The target is the NTF2 domain of a putative G3BP-like protein from Schizosaccharomyces pombe. Its site spans helices, strands and loops, with a hydrophobic patch bordered by polar and charged residues. The binder is an antibody Fv. All structures and binding effects described here come from computation, not experiment.

Target sequence: IGWMFVQEYYTYLNKEPNRLHCFYTKKSTLIHGDEGESISLCHGQQEIHNKILDLDFQNCKVLISNVDSLASSNGGIVIQVLGEMSNKGKLSRKFAQTFFLAEQPNGYFVLNDIFRF

Starting design: VH: EVQLLESGGGLVQPGGSLRLSCAASGFTFSSYKMSWVRQAPGKGLEWVSSINKDGTNRYYADSVKGRFTISRDNSKNTLYLQMNSLRAEDTAVYYCARYDYFGSIMRLIMDVWGQGTTVTVSS VL: QAVLTQPASLSASPGASASLTCTLRSGINVLDHYIYWYQQKPGSPPQYLLRYDSELNKQQGSGVPSRFSGSKDASANAGILLISGLQSEDEADYYCMIYHDDSYVFGGGTKLTVL

Numbering is sequential along each chain, and residues without a heavy-chain or light-chain label belong to the target. In the starting model, heavy-chain I105 and M106 of CDR-H3 cover the patch formed by I1, M4, F5, F23, Y108 and F109. Both chains meet the target loop at Q104, P105 and N106, while CDR-L1 and CDR-L2 face Y12, E16 and R19. Each candidate is built from and compared with the baseline, the best design so far.

## Candidate 1

The CDR-H3 mutation heavy-chain Y101->Q scores level with the starting design and is not kept. The tyrosine rests against M4, whereas glutamine only grazes I1 and M4. The aromatic contact appears dispensable, although new contacts elsewhere, such as heavy-chain W47 against P105, may offset its loss.

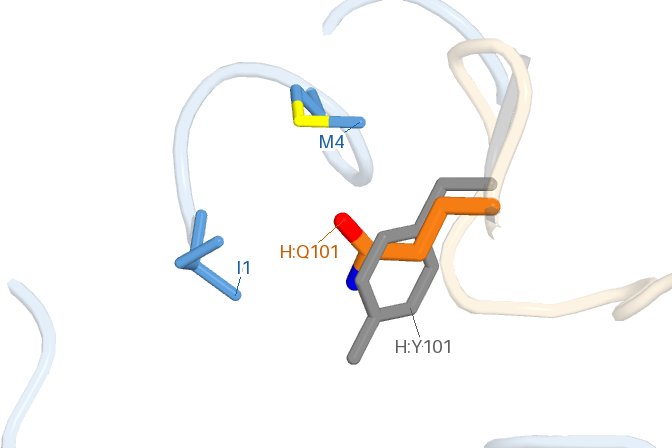
Heavy-chain Y101->Q beside I1 and M4, with the old side chain gray, the new one orange and target residues blue. Only one of the repeated predictions is pictured each time, with dashes for its possible hydrogen bonds; only those that persist from model to model count as bonds in the text.

## Candidate 2

With light-chain N57->S in CDR-L2, the modelled interface is about as good as before, and the baseline stands. Both asparagine and serine lie against Y12 and hydrogen-bond to it, so the smaller side chain seems to do the same job.

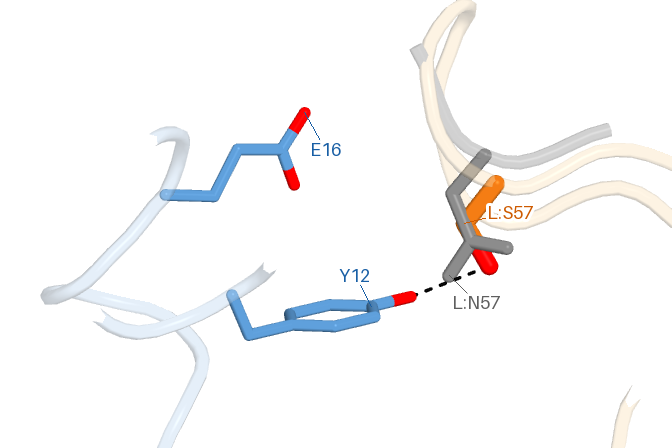
Light-chain N57->S with target Y12 and E16.

## Candidate 3

Light-chain D53->F and L56->Y, both in CDR-L2, are together computed to be favorable, and this candidate becomes the baseline. The aspartate forms a salt bridge with R19 but also sits near the like-charged E16. Phenylalanine gives up both interactions and lies against Y12, R19 and C22. At light-chain position 56, tyrosine settles along K15 and E16, which leucine hardly reaches.

Aromatic rings can cover the carbon-rich stems of charged side chains, so added packing and relief of repulsion plausibly outweigh the lost salt bridge. Neither mutation is tested alone. Nearby, light-chain N57 gains a hydrogen bond to E16, and light-chain L31 trades its backbone hydrogen bond to R19 for packing.

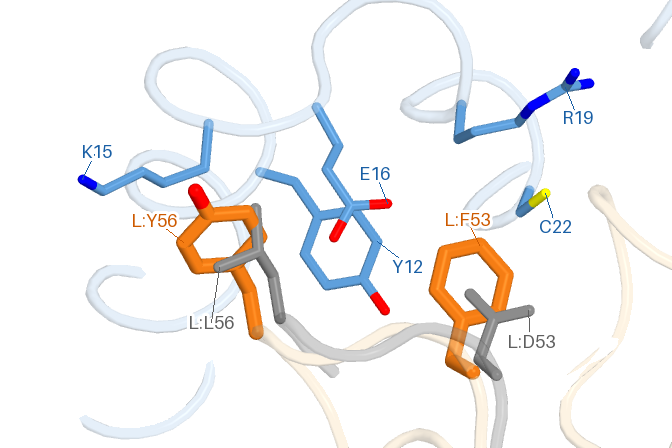
Light-chain D53->F and L56->Y among target Y12, K15, E16, R19 and C22.

## Candidate 4

Combining light-chain L31->G, H33->N, N57->S and Y99->F is computed to be neutral, and none is carried forward. Glycine replaces the leucine's packing against R19 with a backbone hydrogen bond, while light-chain position 33 has no stable target contact in either form. Serine holds Y12 but loses the bond to E16. Phenylalanine covers Q104, P105 and N106 as the tyrosine does, suggesting that the hydroxyl is unnecessary there.

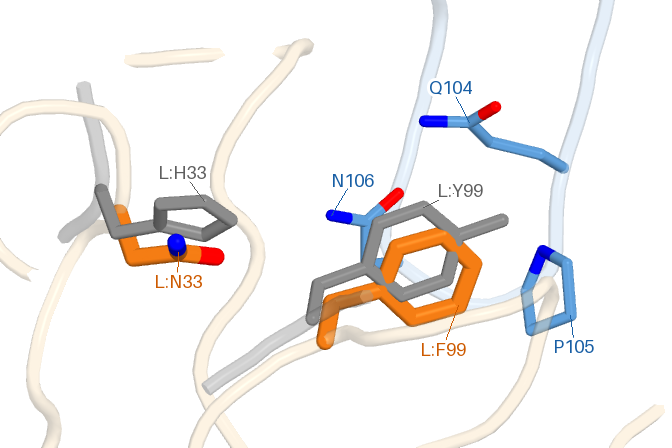
Light-chain Y99->F and H33->N, shown with target Q104, P105 and N106.

## Candidate 5

Heavy-chain K33->A and R107->H are combined with light-chain Y56->S and Y104->D. The modelled interface deteriorates, and the set is dropped. Alanine removes the lysine's hydrogen bonds to the backbone of Q104 and P105. Histidine loses the bond that the baseline arginine makes to the C22 backbone. Serine exchanges packing along K15 and E16 for a hydrogen bond to E16. Aspartate only brushes N106, where light-chain Y104 has both packing and hydrogen bonds with P105 and N106.

Stripping contacts from several places at once probably explains the decline, but no single mutation can be blamed.

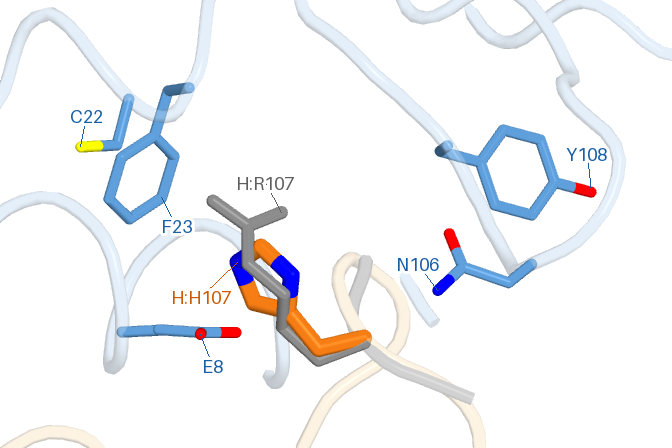
Heavy-chain R107->H with target E8, C22, F23, N106 and Y108.

## Candidate 6

On its own, light-chain L31->G in CDR-L1 scores about the same as the baseline, so leucine stays. Side-chain packing against R19 again gives way to a backbone hydrogen bond. The two ways of meeting this arginine appear roughly equivalent.

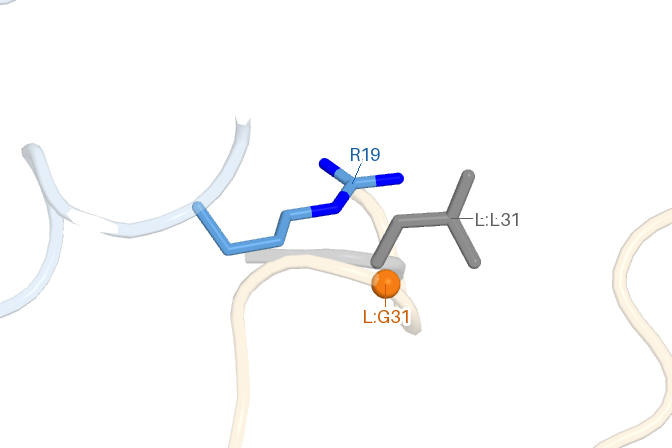
Light-chain L31->G next to target R19.

## Candidate 7

Heavy-chain R58->T and G103->N make no appreciable computed difference and are not kept. The first position, in CDR-H2, has no lasting target contact with either residue. In CDR-H3, glycine skims M4 and asparagine skims M4 and E8. Both positions seem too peripheral for these mutations to matter much.

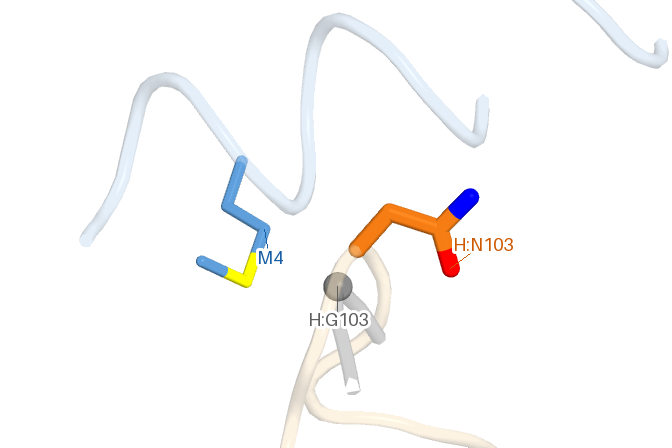
Heavy-chain G103->N near target M4.

## Candidate 8

The candidate carrying light-chain Y34->R and N57->S scores below the baseline and is set aside. In CDR-L1, the tyrosine's hydrogen bond to Y12 is replaced by a salt bridge from arginine to E8. Serine retains Y12 and releases E16. Heavy-chain R107 also leaves the C22 backbone to pair with E8.

Because the serine mutation is neutral in candidate 2, the arginine is the likelier cause. Drawing two positive charges toward one glutamate may not repay the cost of shedding their water and losing the tyrosine's bond.

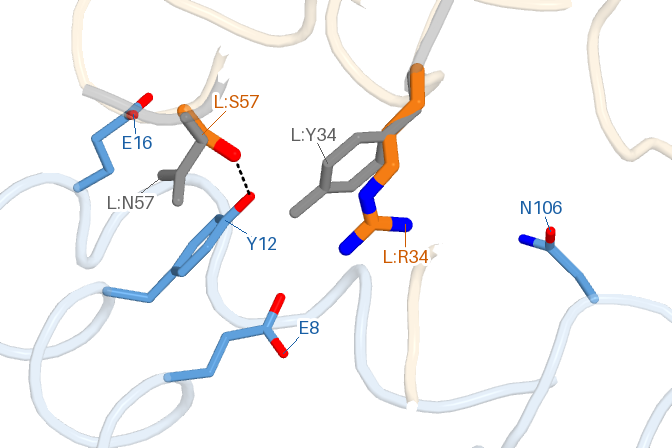
Light-chain Y34->R and N57->S with target E8, Y12, E16 and N106.

## Candidate 9

Applied alone to the present baseline, light-chain N57->S is computed to be neutral and is not adopted. The interactions with Y12 persist while the hydrogen bond to E16 disappears, implying that this bond contributes little. The result also strengthens the case against the arginine in candidate 8.

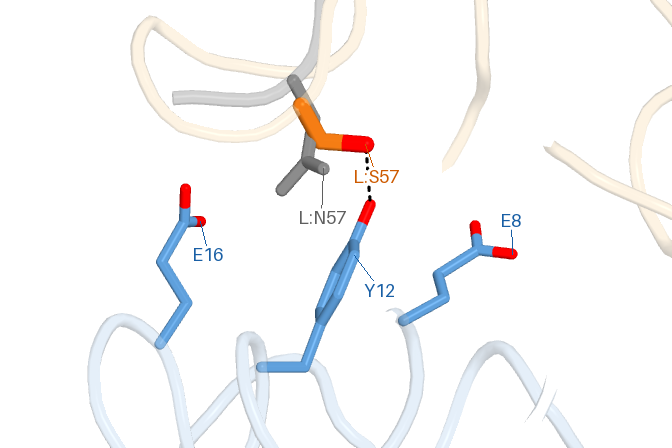
Light-chain N57->S alongside target E8, Y12 and E16.

## Candidate 10

Heavy-chain R107->Q in CDR-H3 ties with the baseline, which stays in place. Arginine hydrogen-bonds to the C22 backbone, whereas glutamine bonds to N106. A positive charge does not appear to be required here, perhaps because a neutral polar side chain can find another partner.

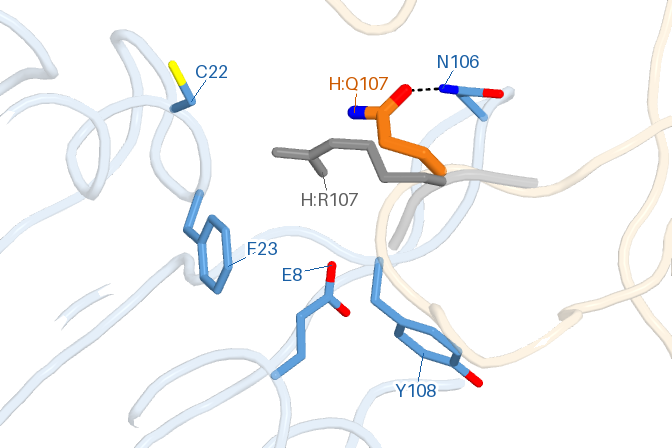
Heavy-chain R107->Q among target E8, C22, F23, N106 and Y108.

## Candidate 11

Pairing heavy-chain R107->Q with light-chain L31->G leaves the modelled interface no better or worse, and neither is kept. Each repeats its individual behavior: glutamine bonds to N106 instead of C22, and glycine meets R19 through its backbone instead of a side chain. These neutral exchanges show no sign of reinforcing each other.

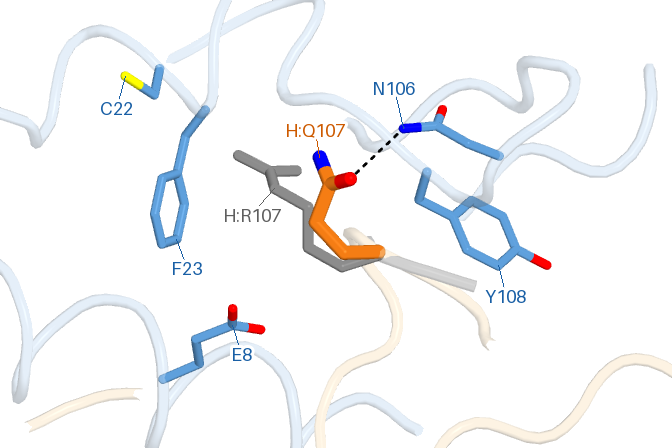
Target E8, C22, F23, N106 and Y108 around heavy-chain R107->Q.

## Candidate 12

Heavy-chain G103->N alone scores on a par with the baseline and is not retained. Asparagine adds a faint approach to E8 to the glycine's marginal contact with M4. Elsewhere, light-chain Y56 gains hydrogen bonds to K15 and E16 as other bonds are lost, with no net predicted benefit.

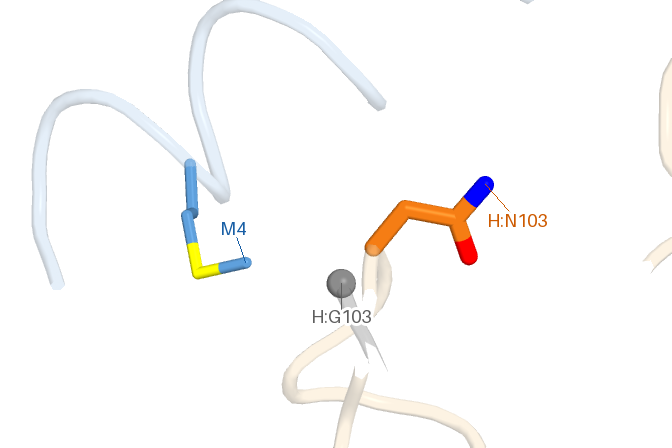
Heavy-chain G103->N beside target M4.

## Candidate 13

The computed effect of heavy-chain Y99->M in CDR-H3 is negligible, and the tyrosine stays. Its ring only just reaches P105, and methionine makes no consistent target contact. There is apparently little direct interaction to lose here.

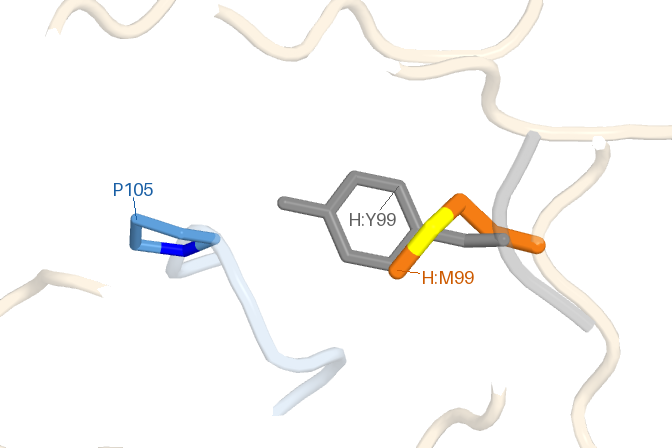
Heavy-chain Y99->M with target P105.

## Candidate 14

Together, heavy-chain K33->L and S104->F score level with the baseline and are not carried forward. Leucine gives up the lysine's hydrogen bonds to the Q104 and P105 backbone, leaving a slight contact with E103. Phenylalanine replaces the serine's hydrogen bond to E8 with packing against E8, Y12 and F23. A gain at one position may cancel a loss at the other, or both mutations may be neutral.

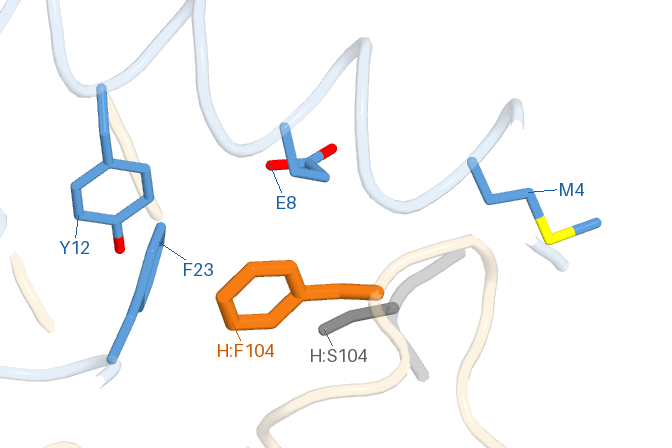
Heavy-chain S104->F among target M4, E8, Y12 and F23.

## Candidate 15

This candidate joins heavy-chain T56->I and R107->Q to light-chain L31->G and N57->S. It is computed to be neutral, and the baseline is unchanged. Isoleucine brings a previously uninvolved CDR-H2 position to the edge of N74, and glutamine again bonds to N106 in place of C22. Glycine keeps only a trace of the contact with R19, and serine holds Y12 without E16. The interface seems to tolerate these small exchanges even in combination.

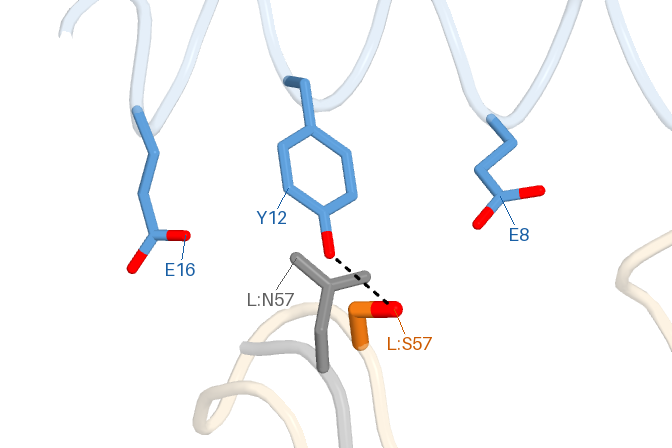
Light-chain N57->S near target E8, Y12 and E16.

## Candidate 16

With heavy-chain T56->I and G103->N plus light-chain N57->S and Y104->D, the modelled interface improves, and all four enter the baseline. Isoleucine gains a glancing contact with N74, asparagine skims M4 as glycine does, and serine keeps Y12 while losing E16. In CDR-L3, aspartate gives up the tyrosine's contacts with P105 but still lies against N106 and hydrogen-bonds to it.

These contacts do not explain the gain. The aspartate is the only mutation not already seen in a neutral candidate, and a carboxylate suits the amide of N106. However, it also occurs in the unfavorable candidate 5 and is never isolated, so the credit belongs to the combination.

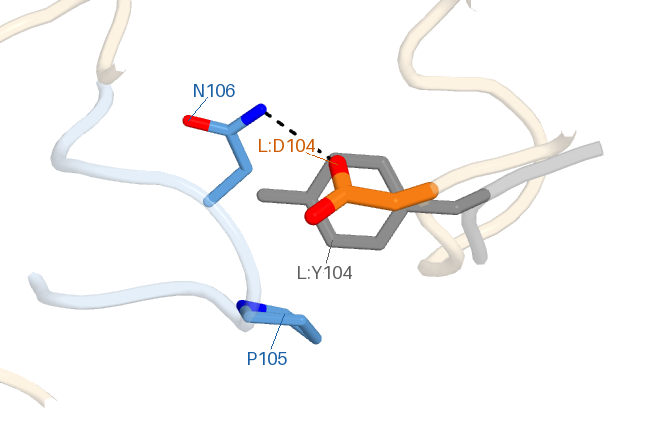
Light-chain Y104->D beside target P105 and N106.

## Candidate 17

Light-chain Y99->T in CDR-L3 scores far below the baseline and is discarded. Tyrosine spans Q104, P105 and N106, whereas threonine reaches only N106, albeit with a hydrogen bond. Light-chain D104 also loses its own bond to N106.

Since phenylalanine is tolerated in candidate 4, the broad ring is probably what matters. Aromatic faces stack well against proline and neighboring amide groups, and a short polar side chain cannot cover the same surface.

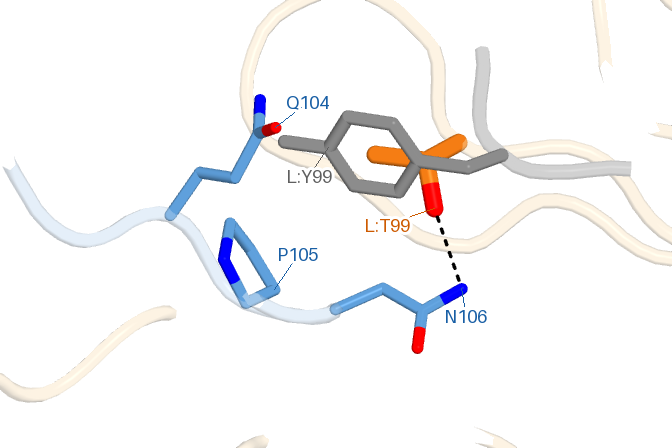
Light-chain Y99->T with target Q104, P105 and N106.

## Candidate 18

Heavy-chain Y101->I and I105->Y produce no clear computed change and are not kept. The first mutation loosens the contact with M4. The second preserves packing against M4 and F5, gives up that against I1 and Y108, and adds contact with E8 and hydrogen bonds to the helix backbone. The backbone-to-backbone bond with Y108 survives. The patch thus seems to accept another large side chain, though the extra hydrogen bonds bring no net advantage in this pair.

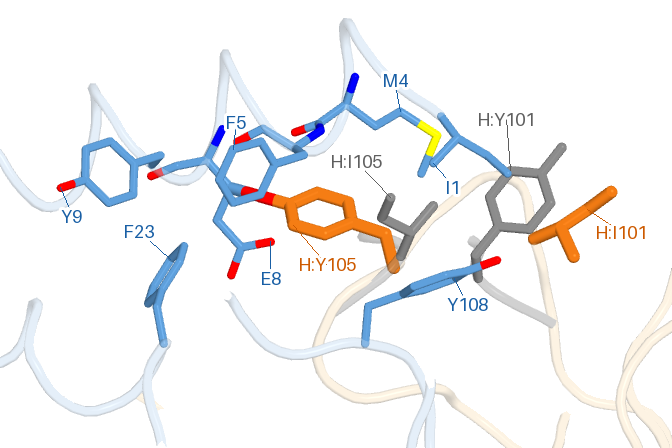
Heavy-chain Y101->I and I105->Y with target I1, M4, F5, E8, Y9, F23 and Y108.

## Candidate 19

Light-chain S57->A is computed to be favorable and is carried forward. Alanine remains against Y12 but cannot make the serine's hydrogen bond. Asparagine and serine score alike here, so their bond to Y12 may not repay the cost of partly burying a polar group, a cost that a methyl group avoids. Heavy-chain K33 also gains a salt bridge with E103, although that bridge appears in candidates 17 and 18 without an overall gain.

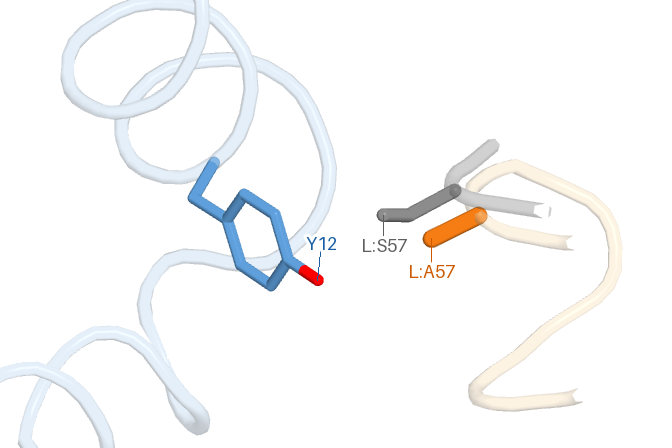
Light-chain S57->A next to target Y12.

## The resulting design

Candidate 19 is the best overall, scoring far above the starting design with a confidently predicted interface. Relative to the start, it carries heavy-chain T56->I and G103->N, and light-chain D53->F, L56->Y, N57->A and Y104->D.

Final design: VH: EVQLLESGGGLVQPGGSLRLSCAASGFTFSSYKMSWVRQAPGKGLEWVSSINKDGINRYYADSVKGRFTISRDNSKNTLYLQMNSLRAEDTAVYYCARYDYFNSIMRLIMDVWGQGTTVTVSS VL: QAVLTQPASLSASPGASASLTCTLRSGINVLDHYIYWYQQKPGSPPQYLLRYFSEYAKQQGSGVPSRFSGSKDASANAGILLISGLQSEDEADYYCMIYHDDSDVFGGGTKLTVL

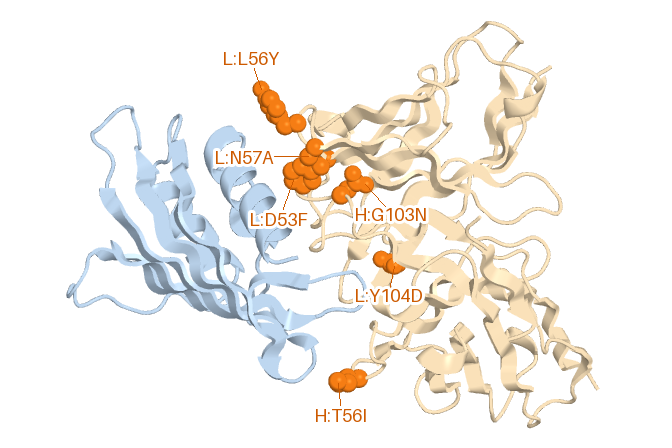
The whole final complex, with the target pale blue, the binder pale orange and side chains that differ from the start as orange spheres.

## What the predictions favor

At the target loop from Q104 to N106, the predictions favor an aromatic ring at light-chain position 99, the clearest preference in the series. Heavy-chain W47 and Y59 add packing around P105, and heavy-chain K33, N52 and N57 supply polar partners for the adjacent E103. Light-chain D104 suits N106, at least alongside the mutations that accompany it.

Around Y12, K15, E16 and R19, the models favor packing despite the many charges. The preferred arrangement pairs aromatic residues at light-chain positions 53 and 56 with a small nonpolar residue at light-chain position 57. The hydrophobic patch is covered by large, mostly nonpolar side chains at heavy-chain positions 105 and 106, with a backbone hydrogen bond to Y108. Their importance is inferred from contacts, since neither is ever made small.

The predictions argue against shrinking light-chain Y99 to a short polar residue, against removing several loop and helix contacts at once, and probably against arginine in place of light-chain Y34. Heavy-chain positions 99, 101, 103 and 107 and light-chain position 31 tolerate the single mutations tried. Across this site, a new hydrogen bond or salt bridge is not in itself a sign of stronger predicted binding, especially when it comes at the expense of a well-placed aromatic ring.